# Substitution by substitution: a minibinder and a Nocardiopsis stress protein

The target is a nucleotide-binding universal stress protein of the UspA family, from Nocardiopsis.

Target sequence (possibly a single domain): MSGPRPDPDRGGPVPVPRPPDAPLTPRAAKVLHEAARLAGLHGIPERDGRPVVGVEHLFLAILAEEDGVPVQVLRDEIDLHRAIDLVLQAMTSEQYLRAPRSQPGADRPAPGS

Starting minibinder: SAYLEAMARVVALFNREMIAQGFSPEERRRYRRRMREVLDEARREQPTPLDALAVVVDRLAELMPGINPEAFERARRIVAEVAARN

This is the structural model for those sequences.
């Protein structure tokens, strides 16, 4: 039993897609927590029977954060209620349930795990 | 947003209920199509998105008789609770 440990087996050269040490604001952490809750509510087991957080869950969680900049900017520009409807309905469609969310580049084969 | 909270909870409730009842993918597609049709109509008829959602719940109870009737009662309660807070 070890204390906190980073994941040292991530190795290998990768493009630099995002900041390596960007902490989350409390609001961003709340959004991620809510996205995970939404994934559990509508969950599609994609890995070991656990729901996977997708962009759809993040999007909905951002819309639930009414104090966030995205909602404050968008609520007068687009029909947020229709956007919510469309995403939630799509998440129950058979196309969504069968879609390969691990399109090329989203998930790569593990070497032996 | 009151609408987001109500809609997310209602969709999650029905999705969970249909899975628990063993609905096939085809049956859930029928639900999705019906909900979309009824929602589009209700949004044209009702003054607010929450009012439209309440109508949707009532209409789906008639159009989707295979879903446990208790789920529609719980969905109505969700909408009413959210509306009362706003």
């Amino acid at each position: 039993m070890s204390g906190p440990r980073p994941d040292p087996d991530r190795g290998g050269p990768v493009p630099v897609p995002r900041p390596p040490d960007a902490p989350l604001t409390p609001r961003a952490a709340k959004v991620l927590h809510e996205a995970a809750r939404l994934a559990g509510l509508h969950g599609i087991p994609e890995r070991d029977g656990r729901p996977v957080v997708g962009v759809e869950h993040l999007f909905l969680a951002i819309l639930a954060e009414e104090d966030g900049v995205p909602v404050q900017v968008l609520r007068d520009e687009i029909d947020l209620h229709r956007a919510i409807d469309l995403v939630l309905q799509a998440m129950t469609s058979e196309q969504y349930l069968r879609a390969p969310r691990s399109q090329p580049g989203a998930d790569r084969p593990a070497p032996g795990s | 947003s009151a609408y987001l909270e109500a809609m997310a909870r209602v969709v999650a409730l029905f999705n969970r209920e249909m899975i628990a009842q063993g609905f096939s993918p085809e049956e859930r597609r029928r639900y999705r199509r019906r909900m979309r049709e009824v929602l589009d109509e209700a949004r044209r008829e009702q003054p607010t998105p929450l009012d439209a959602l309440a109508v949707v719940v009532d209409r789906l109870a008639e159009l989707m008789p295979g879903i446990n009737p208790e789920a529609f009662e719980r969905a109505r309660r969700i909408v009413a609770e959210v509306a009362a807070r706003n």

All structures and effects here come from a computational model and have not been checked by experiment.

## 1. What happens when Tyr3 becomes asparagine?

Tyr3Asn is predicted to destabilize the complex. In the binder's first helix, Tyr3 rests against target His81 and Asp85 and hydrogen-bonds to the latter. The mutant has no reliable pose, perhaps because asparagine lacks the ring and reach to do both jobs.

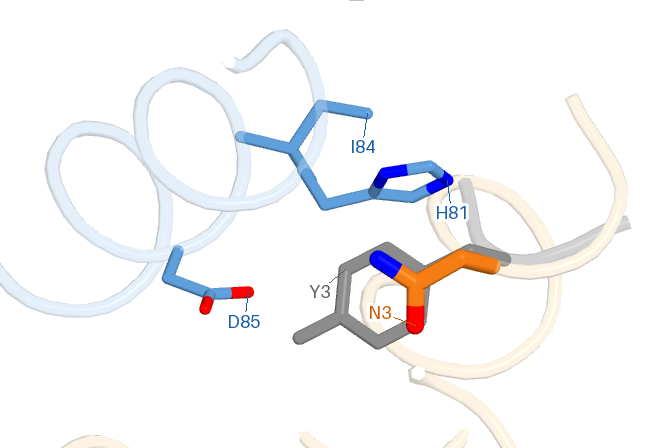
Tyr3Asn on the earlier pose near target His81, Ile84 and Asp85, with the old side chain gray, the new one orange and the target blue. Throughout, dashed lines are the polar contacts of just the one model drawn; the text follows the consensus of the predictions, so the two can differ.

## 2. How does histidine do at position 25?

With Pro25His, predicted affinity falls. Pro25, in the binder's second helix, only grazes target Glu94, and the model cannot place the mutant with confidence. That faint contact explains little, though proline's rigidity may help shape the start of the helix.

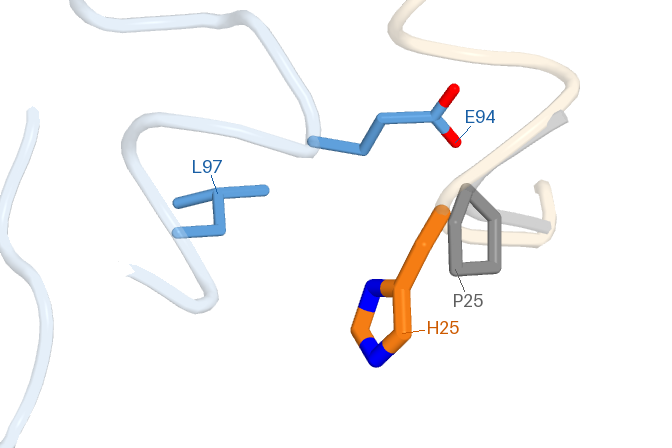
Pro25His on the earlier pose, beside target Glu94 and Leu97.

## 3. What does an aromatic ring do at position 29?

Arg29Tyr is less likely to bind, by the model. Arg29, also in helix 2, has no lasting contact with the target, so the contacts do not explain why the mutant's pose becomes uncertain.

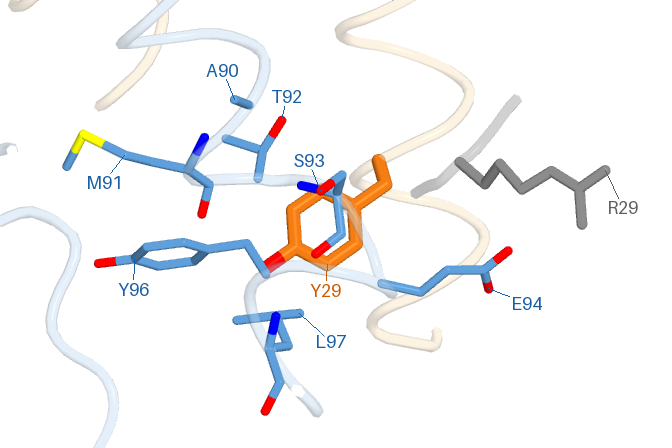
Arg29Tyr on the earlier pose, near target Thr92, Ser93 and Glu94.

## 4. And lysine at the same position?

Arg29Lys leaves predicted affinity about the same. Neither side chain holds on to the target, although binder Arg28 gains a salt bridge to target Glu94. Position 29 may simply prefer a flexible, charged residue to a ring. The starting design remains the current lead.

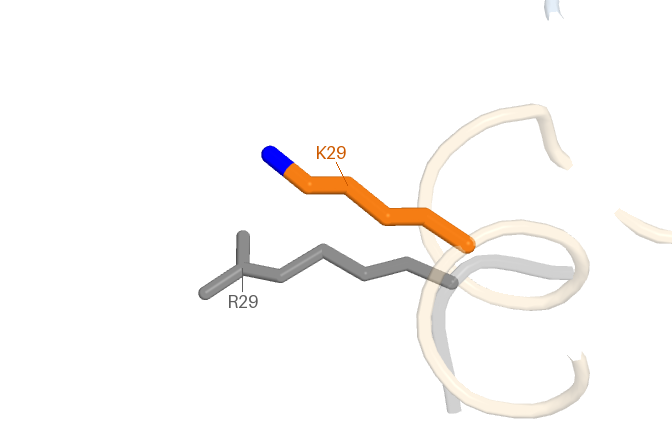
Arg29Lys, with the old binder laid onto the new pose and no target residue in range.

## 5. Are leucine and methionine interchangeable at position 4?

Leu4Met lowers predicted affinity. Binder Leu4, in helix 1, nestles against target Leu60 and Ile84, while the mutant finds no dependable pose. Both residues are hydrophobic, so this patch probably favors leucine's compact, branched shape.

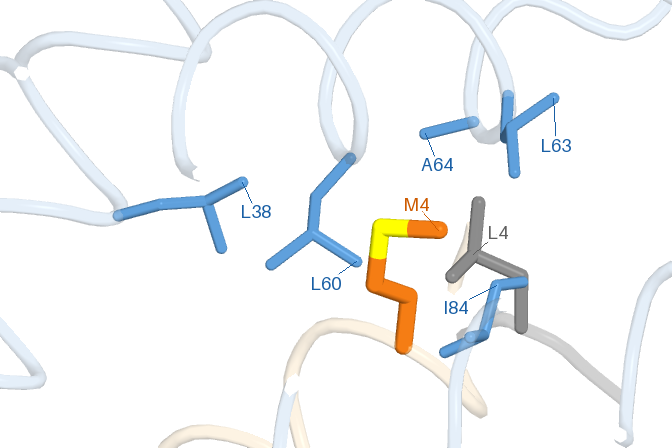
Leu4Met among target Leu38, Leu60 and Ile84.

## 6. What about a positive charge at position 7?

The model makes Met7Arg less likely to bind. Met7 lies on helix 1 against target Asp85 and Leu88. Arginine could in principle pair with the aspartate, but no convincing pose emerges, suggesting that methionine's long, nonpolar chain suits the neighboring leucine better.

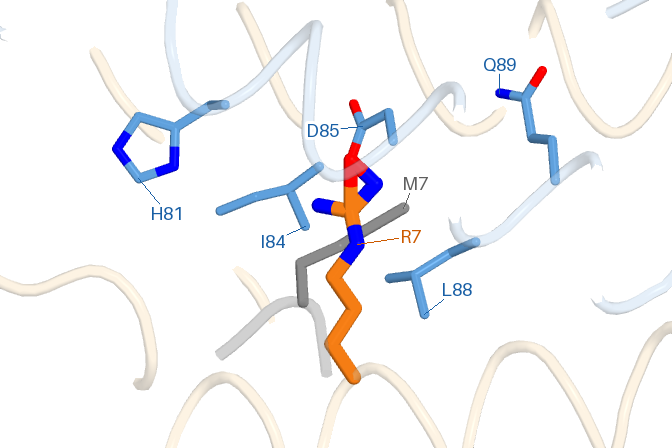
Met7Arg near target Asp85, Leu88 and Gln89.

## 7. What does aspartate do in place of Gly66?

Gly66Asp is predicted to stabilize the complex, and the mutant becomes the current lead. Neither residue in this binder loop touches the target consistently, so the contacts offer no explanation. Replacing glycine may restrain the loop.

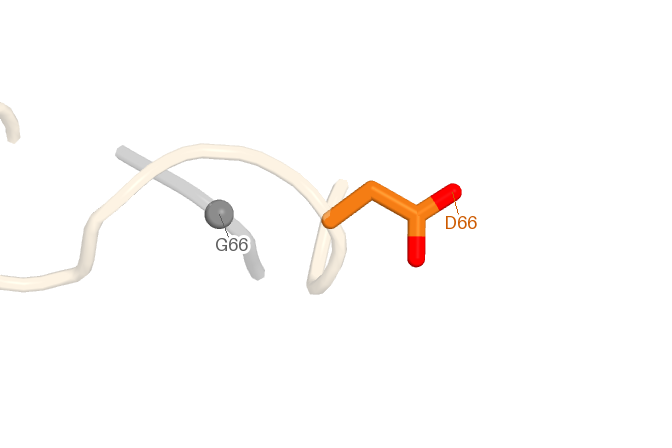
Gly66Asp, with no target residue close enough to draw.

## 8. How does asparagine compare with Ala12?

Ala12Asn makes little difference to predicted affinity. Both side chains lean from helix 1 onto target His42, and the amide adds no hydrogen bond. Binder Arg36 picks up target Leu86, but binder Arg43 comes near the like-charged target Arg82. The substitution is not kept.

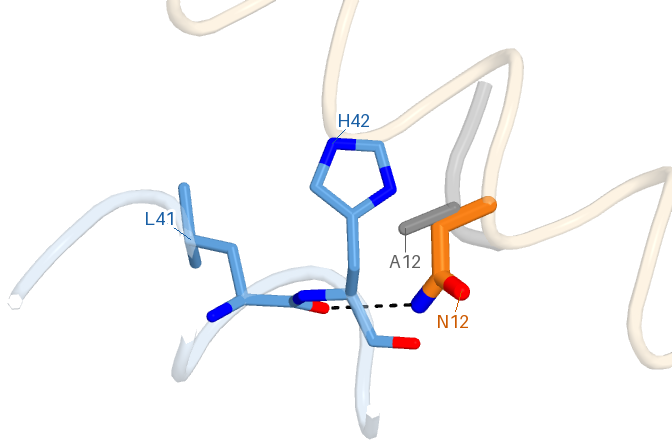
Ala12Asn beside target Leu41 and His42.

## 9. What if positions 16, 28 and 39 change together?

Arg16Met, Arg28Lys and Leu39Tyr together make predicted affinity fall sharply. In the current lead, Arg16 hydrogen-bonds to the backbone of target Leu41, Arg28 brushes target Leu97, and Leu39 sits against target Asp85. Methionine cannot donate that bond and tyrosine may crowd the interface, but the mutant's uncertain pose singles out no cause.

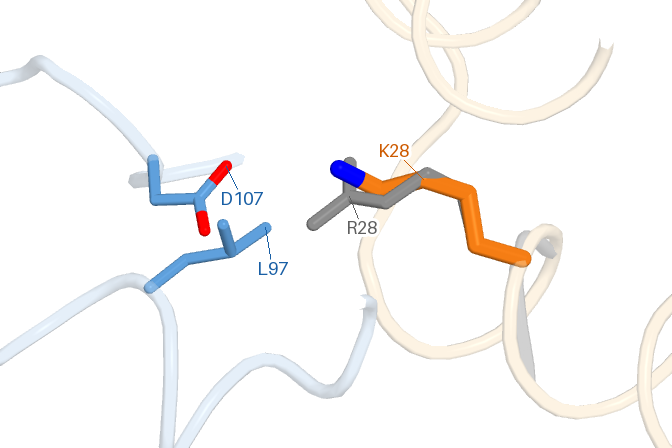
Arg28Lys on the earlier pose, near target Leu97 and Asp107.

## 10. What does asparagine do at position 28?

Arg28Asn is predicted to destabilize the complex. From helix 2, Arg28 makes only glancing contact with target Leu97, which hardly accounts for the mutant losing a well-defined pose. The current lead keeps its arginine.

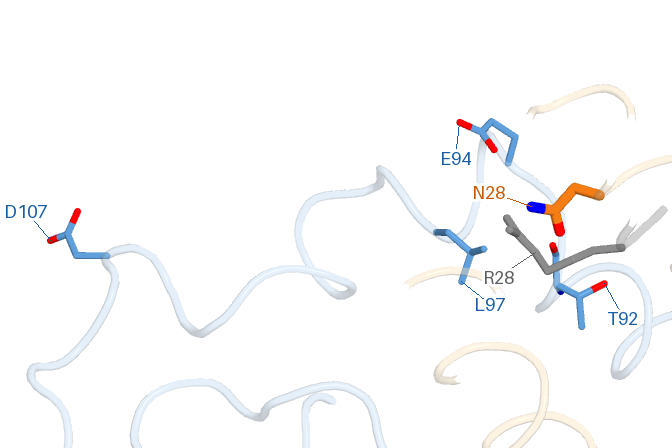
Arg28Asn near target Thr92, Glu94 and Leu97.

## 11. How does valine compare with Met7?

Met7Val is far less likely to bind, by the model, which settles on no trustworthy pose. Valine is hydrophobic but short and less comfortable in a helix, and it may not reach target Asp85 and Leu88. Taken with the arginine result, this suggests that both length and nonpolar character matter.

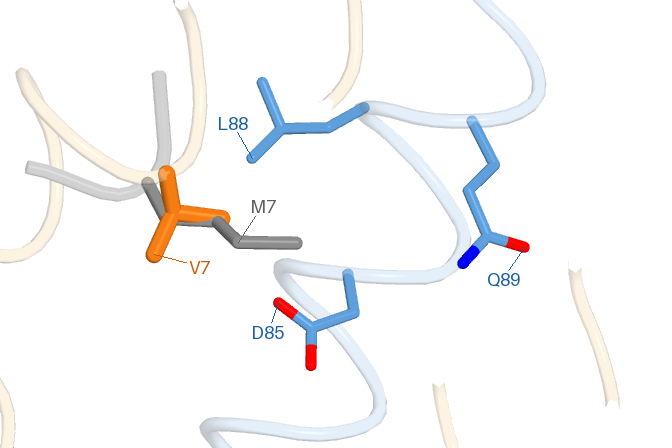
Met7Val facing target Asp85, Leu88 and Gln89.

## 12. What comes of changing positions 7, 25 and 40?

Met7Arg, Pro25Thr and Asp40Gln are predicted to destabilize the complex severely, leaving its pose unresolved. The binder gives up Met7's packing, Pro25's light touch on target Glu94, and the charge behind Asp40's salt bridge to target Arg82. Met7Arg was already unfavorable alone, but the contributions cannot be separated here.

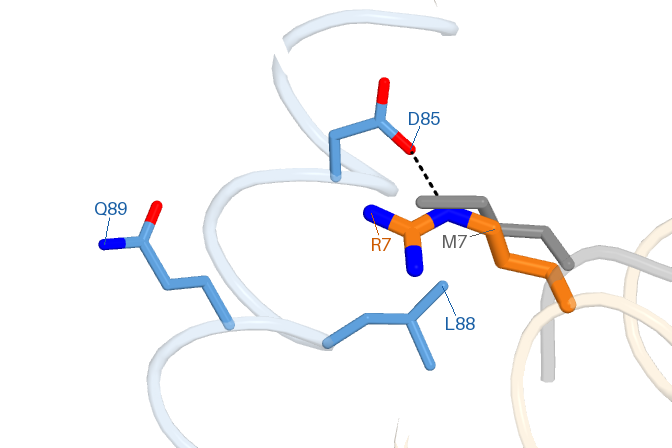
Met7Arg near target Asp85, Leu88 and Gln89.

## 13. What about new side chains at 11, 32 and 36?

With Val11Met, Arg32Leu and Arg36Gln, predicted affinity rises, and all three pass into the current lead. On helix 1, Val11 touched only target Leu88, whereas methionine also reaches target Gln89 and Thr92.

On helix 2, Arg36 sat near target Arg82, a repulsive pairing; neutral Gln36 instead hydrogen-bonds to target Asp85 and Gln89. There are apparent costs: Leu32 gives up arginine's hydrogen bond to the target Thr92 backbone and most of its packing, and binder Asp40 nears the like-charged target Asp85. Better packing at 11 and less repulsion at 36 plausibly outweigh these, though no substitution is tested alone.

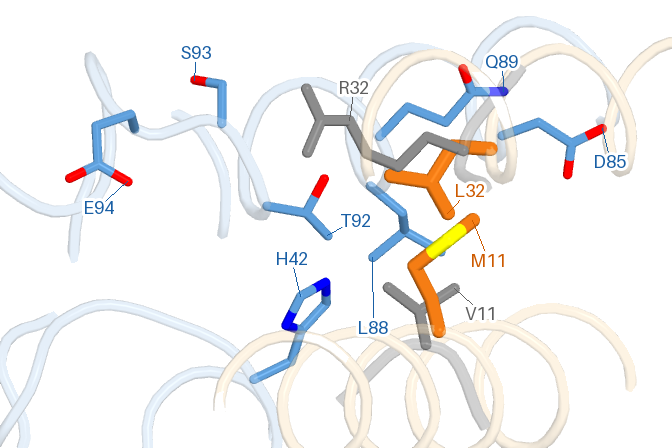
Val11Met and Arg32Leu near target Leu88, Gln89, Thr92 and Ser93.

## 14. How does Arg28Asn behave in this background?

This time Arg28Asn is predicted to stabilize the complex, and it joins the current lead. Arg28 now has a salt bridge to target Glu94, which asparagine trades for packing against target Tyr96. Binder Asn15 and the Met18 backbone also engage Tyr96, while binder Leu4 gains target Leu88 and binder Met7 leaves target Asp85.

The same substitution was unfavorable in mutant 10, so its effect evidently depends on the changes made since, perhaps because they let the binder settle around Tyr96.

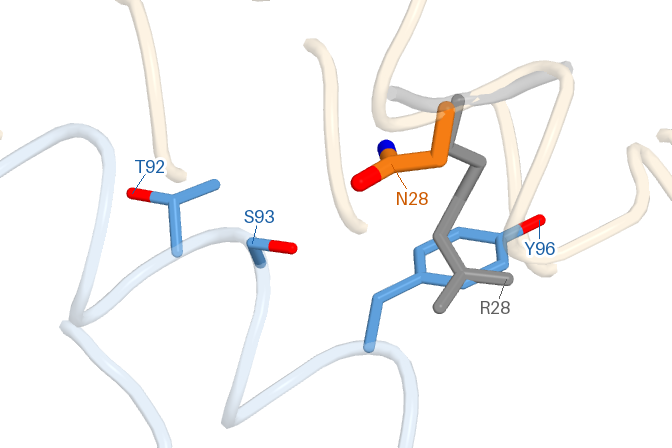
Arg28Asn near target Thr92, Ser93 and Tyr96, with the old binder laid onto the new pose.

## 15. What happens when positions 22, 23 and 36 change?

Gly22Ala, Phe23Leu and Gln36Asn bring a steep drop in predicted affinity, with no credible pose. In the loop between the first two helices, Gly22 skims target Arg108 and the Phe23 backbone hydrogen-bonds to target Tyr96. The substitutions may distort this turn, or the shorter Asn36 may miss glutamine's bond to target Asp85.

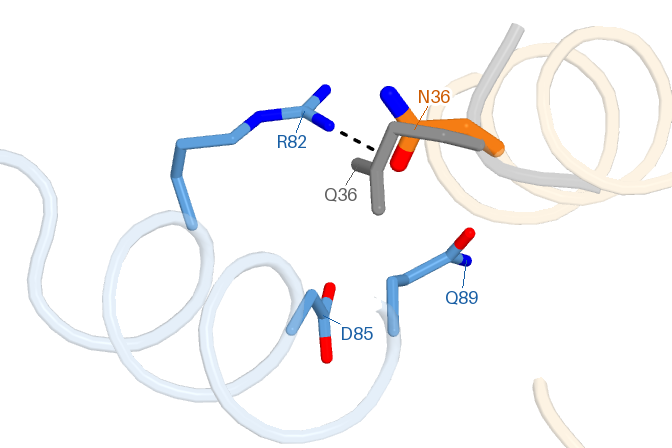
Gln36Asn near target Arg82, Asp85 and Gln89.

## 16. How do substitutions at 12, 21 and 40 combine?

Ala12Asn, Gln21Thr and Asp40Glu make the mutant more likely to bind, by the model, and it becomes the current lead. Where Ala12 only brushed target Leu41 and His42, asparagine rests on His42 and hydrogen-bonds to the target Gly43 backbone. Thr21, like glutamine, hardly meets target Arg108.

The longer Glu40 keeps the salt bridge to target Arg82 while escaping the repulsion from target Asp85. Either improved contact could contribute, although Ala12Asn alone was neutral in an earlier background.

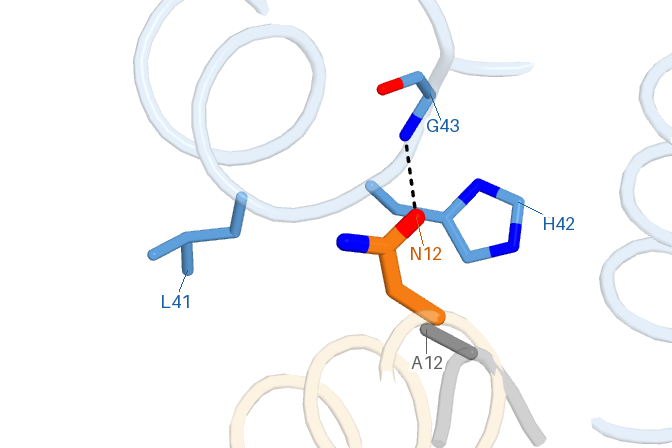
Ala12Asn beside target Leu41, His42 and Gly43.

## 17. What does methionine do in place of Asn15?

Asn15Met is predicted to destabilize the complex greatly. Binder Asn15, in helix 1, fits against target Thr92 and Tyr96 and hydrogen-bonds to the Thr92 backbone. Methionine is longer and cannot donate that bond, which likely explains why the mutant has no clear pose.

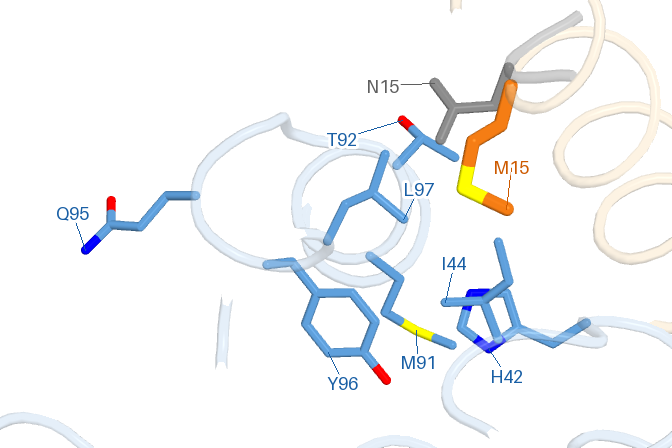
Asn15Met near target Thr92, Gln95 and Tyr96.

## 18. Does side-chain size matter at position 56?

Val56Ala leaves predicted affinity essentially unchanged. Neither residue, in the binder's third helix, makes steady contact with the target. Binder Tyr3 gains a contact with target Ile84, to no evident benefit, and the current lead keeps valine.

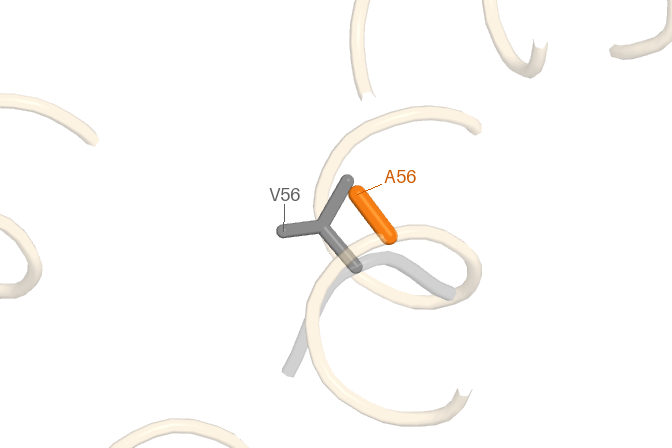
Val56Ala, with no target residue close enough to draw.

## 19. What follows from changing positions 39, 40 and 66?

Leu39Ala, Glu40Arg and Asp66Gly leave the mutant much less likely to bind, by the model. Leu39's slight contact with target Asp85 disappears, as do the salt bridges from Glu40 to target Arg82 and from Asp66, in the current lead, to target Arg108.

The pose shifts: binder Met11 moves from target Gln89 toward Met91 and Thr92, binder Tyr3 leaves target His81, and binder Asn15 loses its bond to the target Thr92 backbone. Removing acids that face arginines is a plausible cause, though the three substitutions cannot be disentangled.

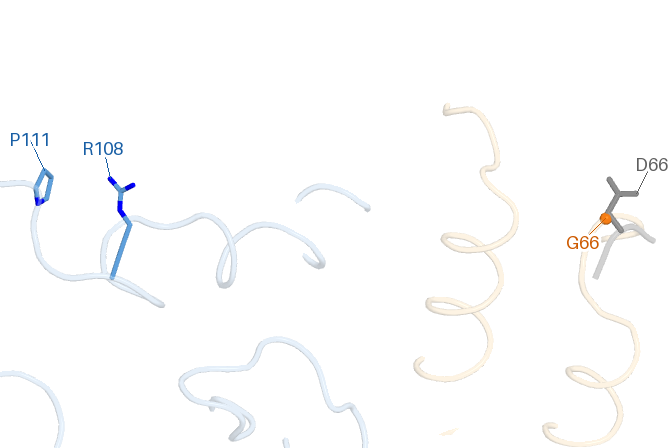
Asp66Gly near target Arg108 and Pro111.

## What does this target want from a binder?

The best design overall is mutant 16, carrying Val11Met, Ala12Asn, Gln21Thr, Arg28Asn, Arg32Leu, Arg36Gln, Asp40Glu and Gly66Asp. Its predicted affinity is far above that of the starting design, and the model is confident in its interface.

Final sequence: SAYLEAMARVMNLFNREMIATGFSPEENRRYLRRMQEVLEEARREQPTPLDALAVVVDRLAELMPDINPEAFERARRIVAEVAARN

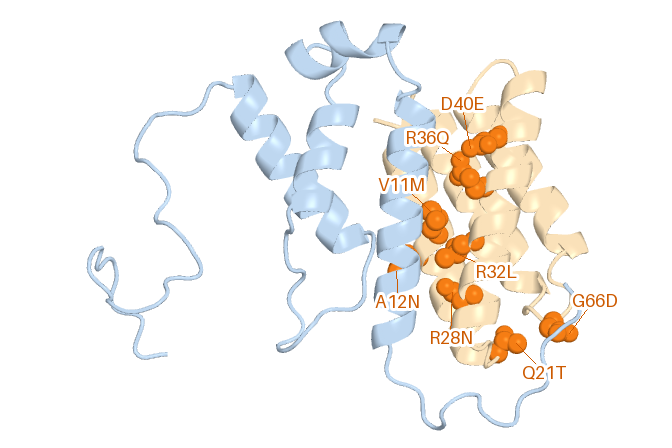
The final complex, with the target pale blue, the binder pale orange and side chains that differ from the start as orange spheres.

Along helix 1, the predictions favor well-fitted packing: Tyr3 against target His81 and Asp85, Leu4 among target Leu38, Leu60 and Leu88, and Met11 over target Leu88 and Gln89. Methionine is also preferred at 7, although it has no steady contact in the final pose.

Small amides suit the next stretch. Binder Asn12 and Asn15 bond to the target backbone at Gly43 and Thr92, and binder Asn15, Met18, Ile19, Pro25 and Asn28 gather around target Tyr96. The benefit of Asn28 depends on the rest of the design.

Around the target's charges, the model favors complementary partners: binder Glu40 for target Arg82, binder Asp66 for target Arg108, and binder Arg43 and neutral Gln36 for target Asp85.

The predictions argue against a positive charge near target Arg82, a short or charged residue at binder position 7, and replacements for Tyr3 or Asn15 that give up their hydrogen bonds. Histidine at 25 and tyrosine at 29 also fare poorly, so even positions with little contact deserve care.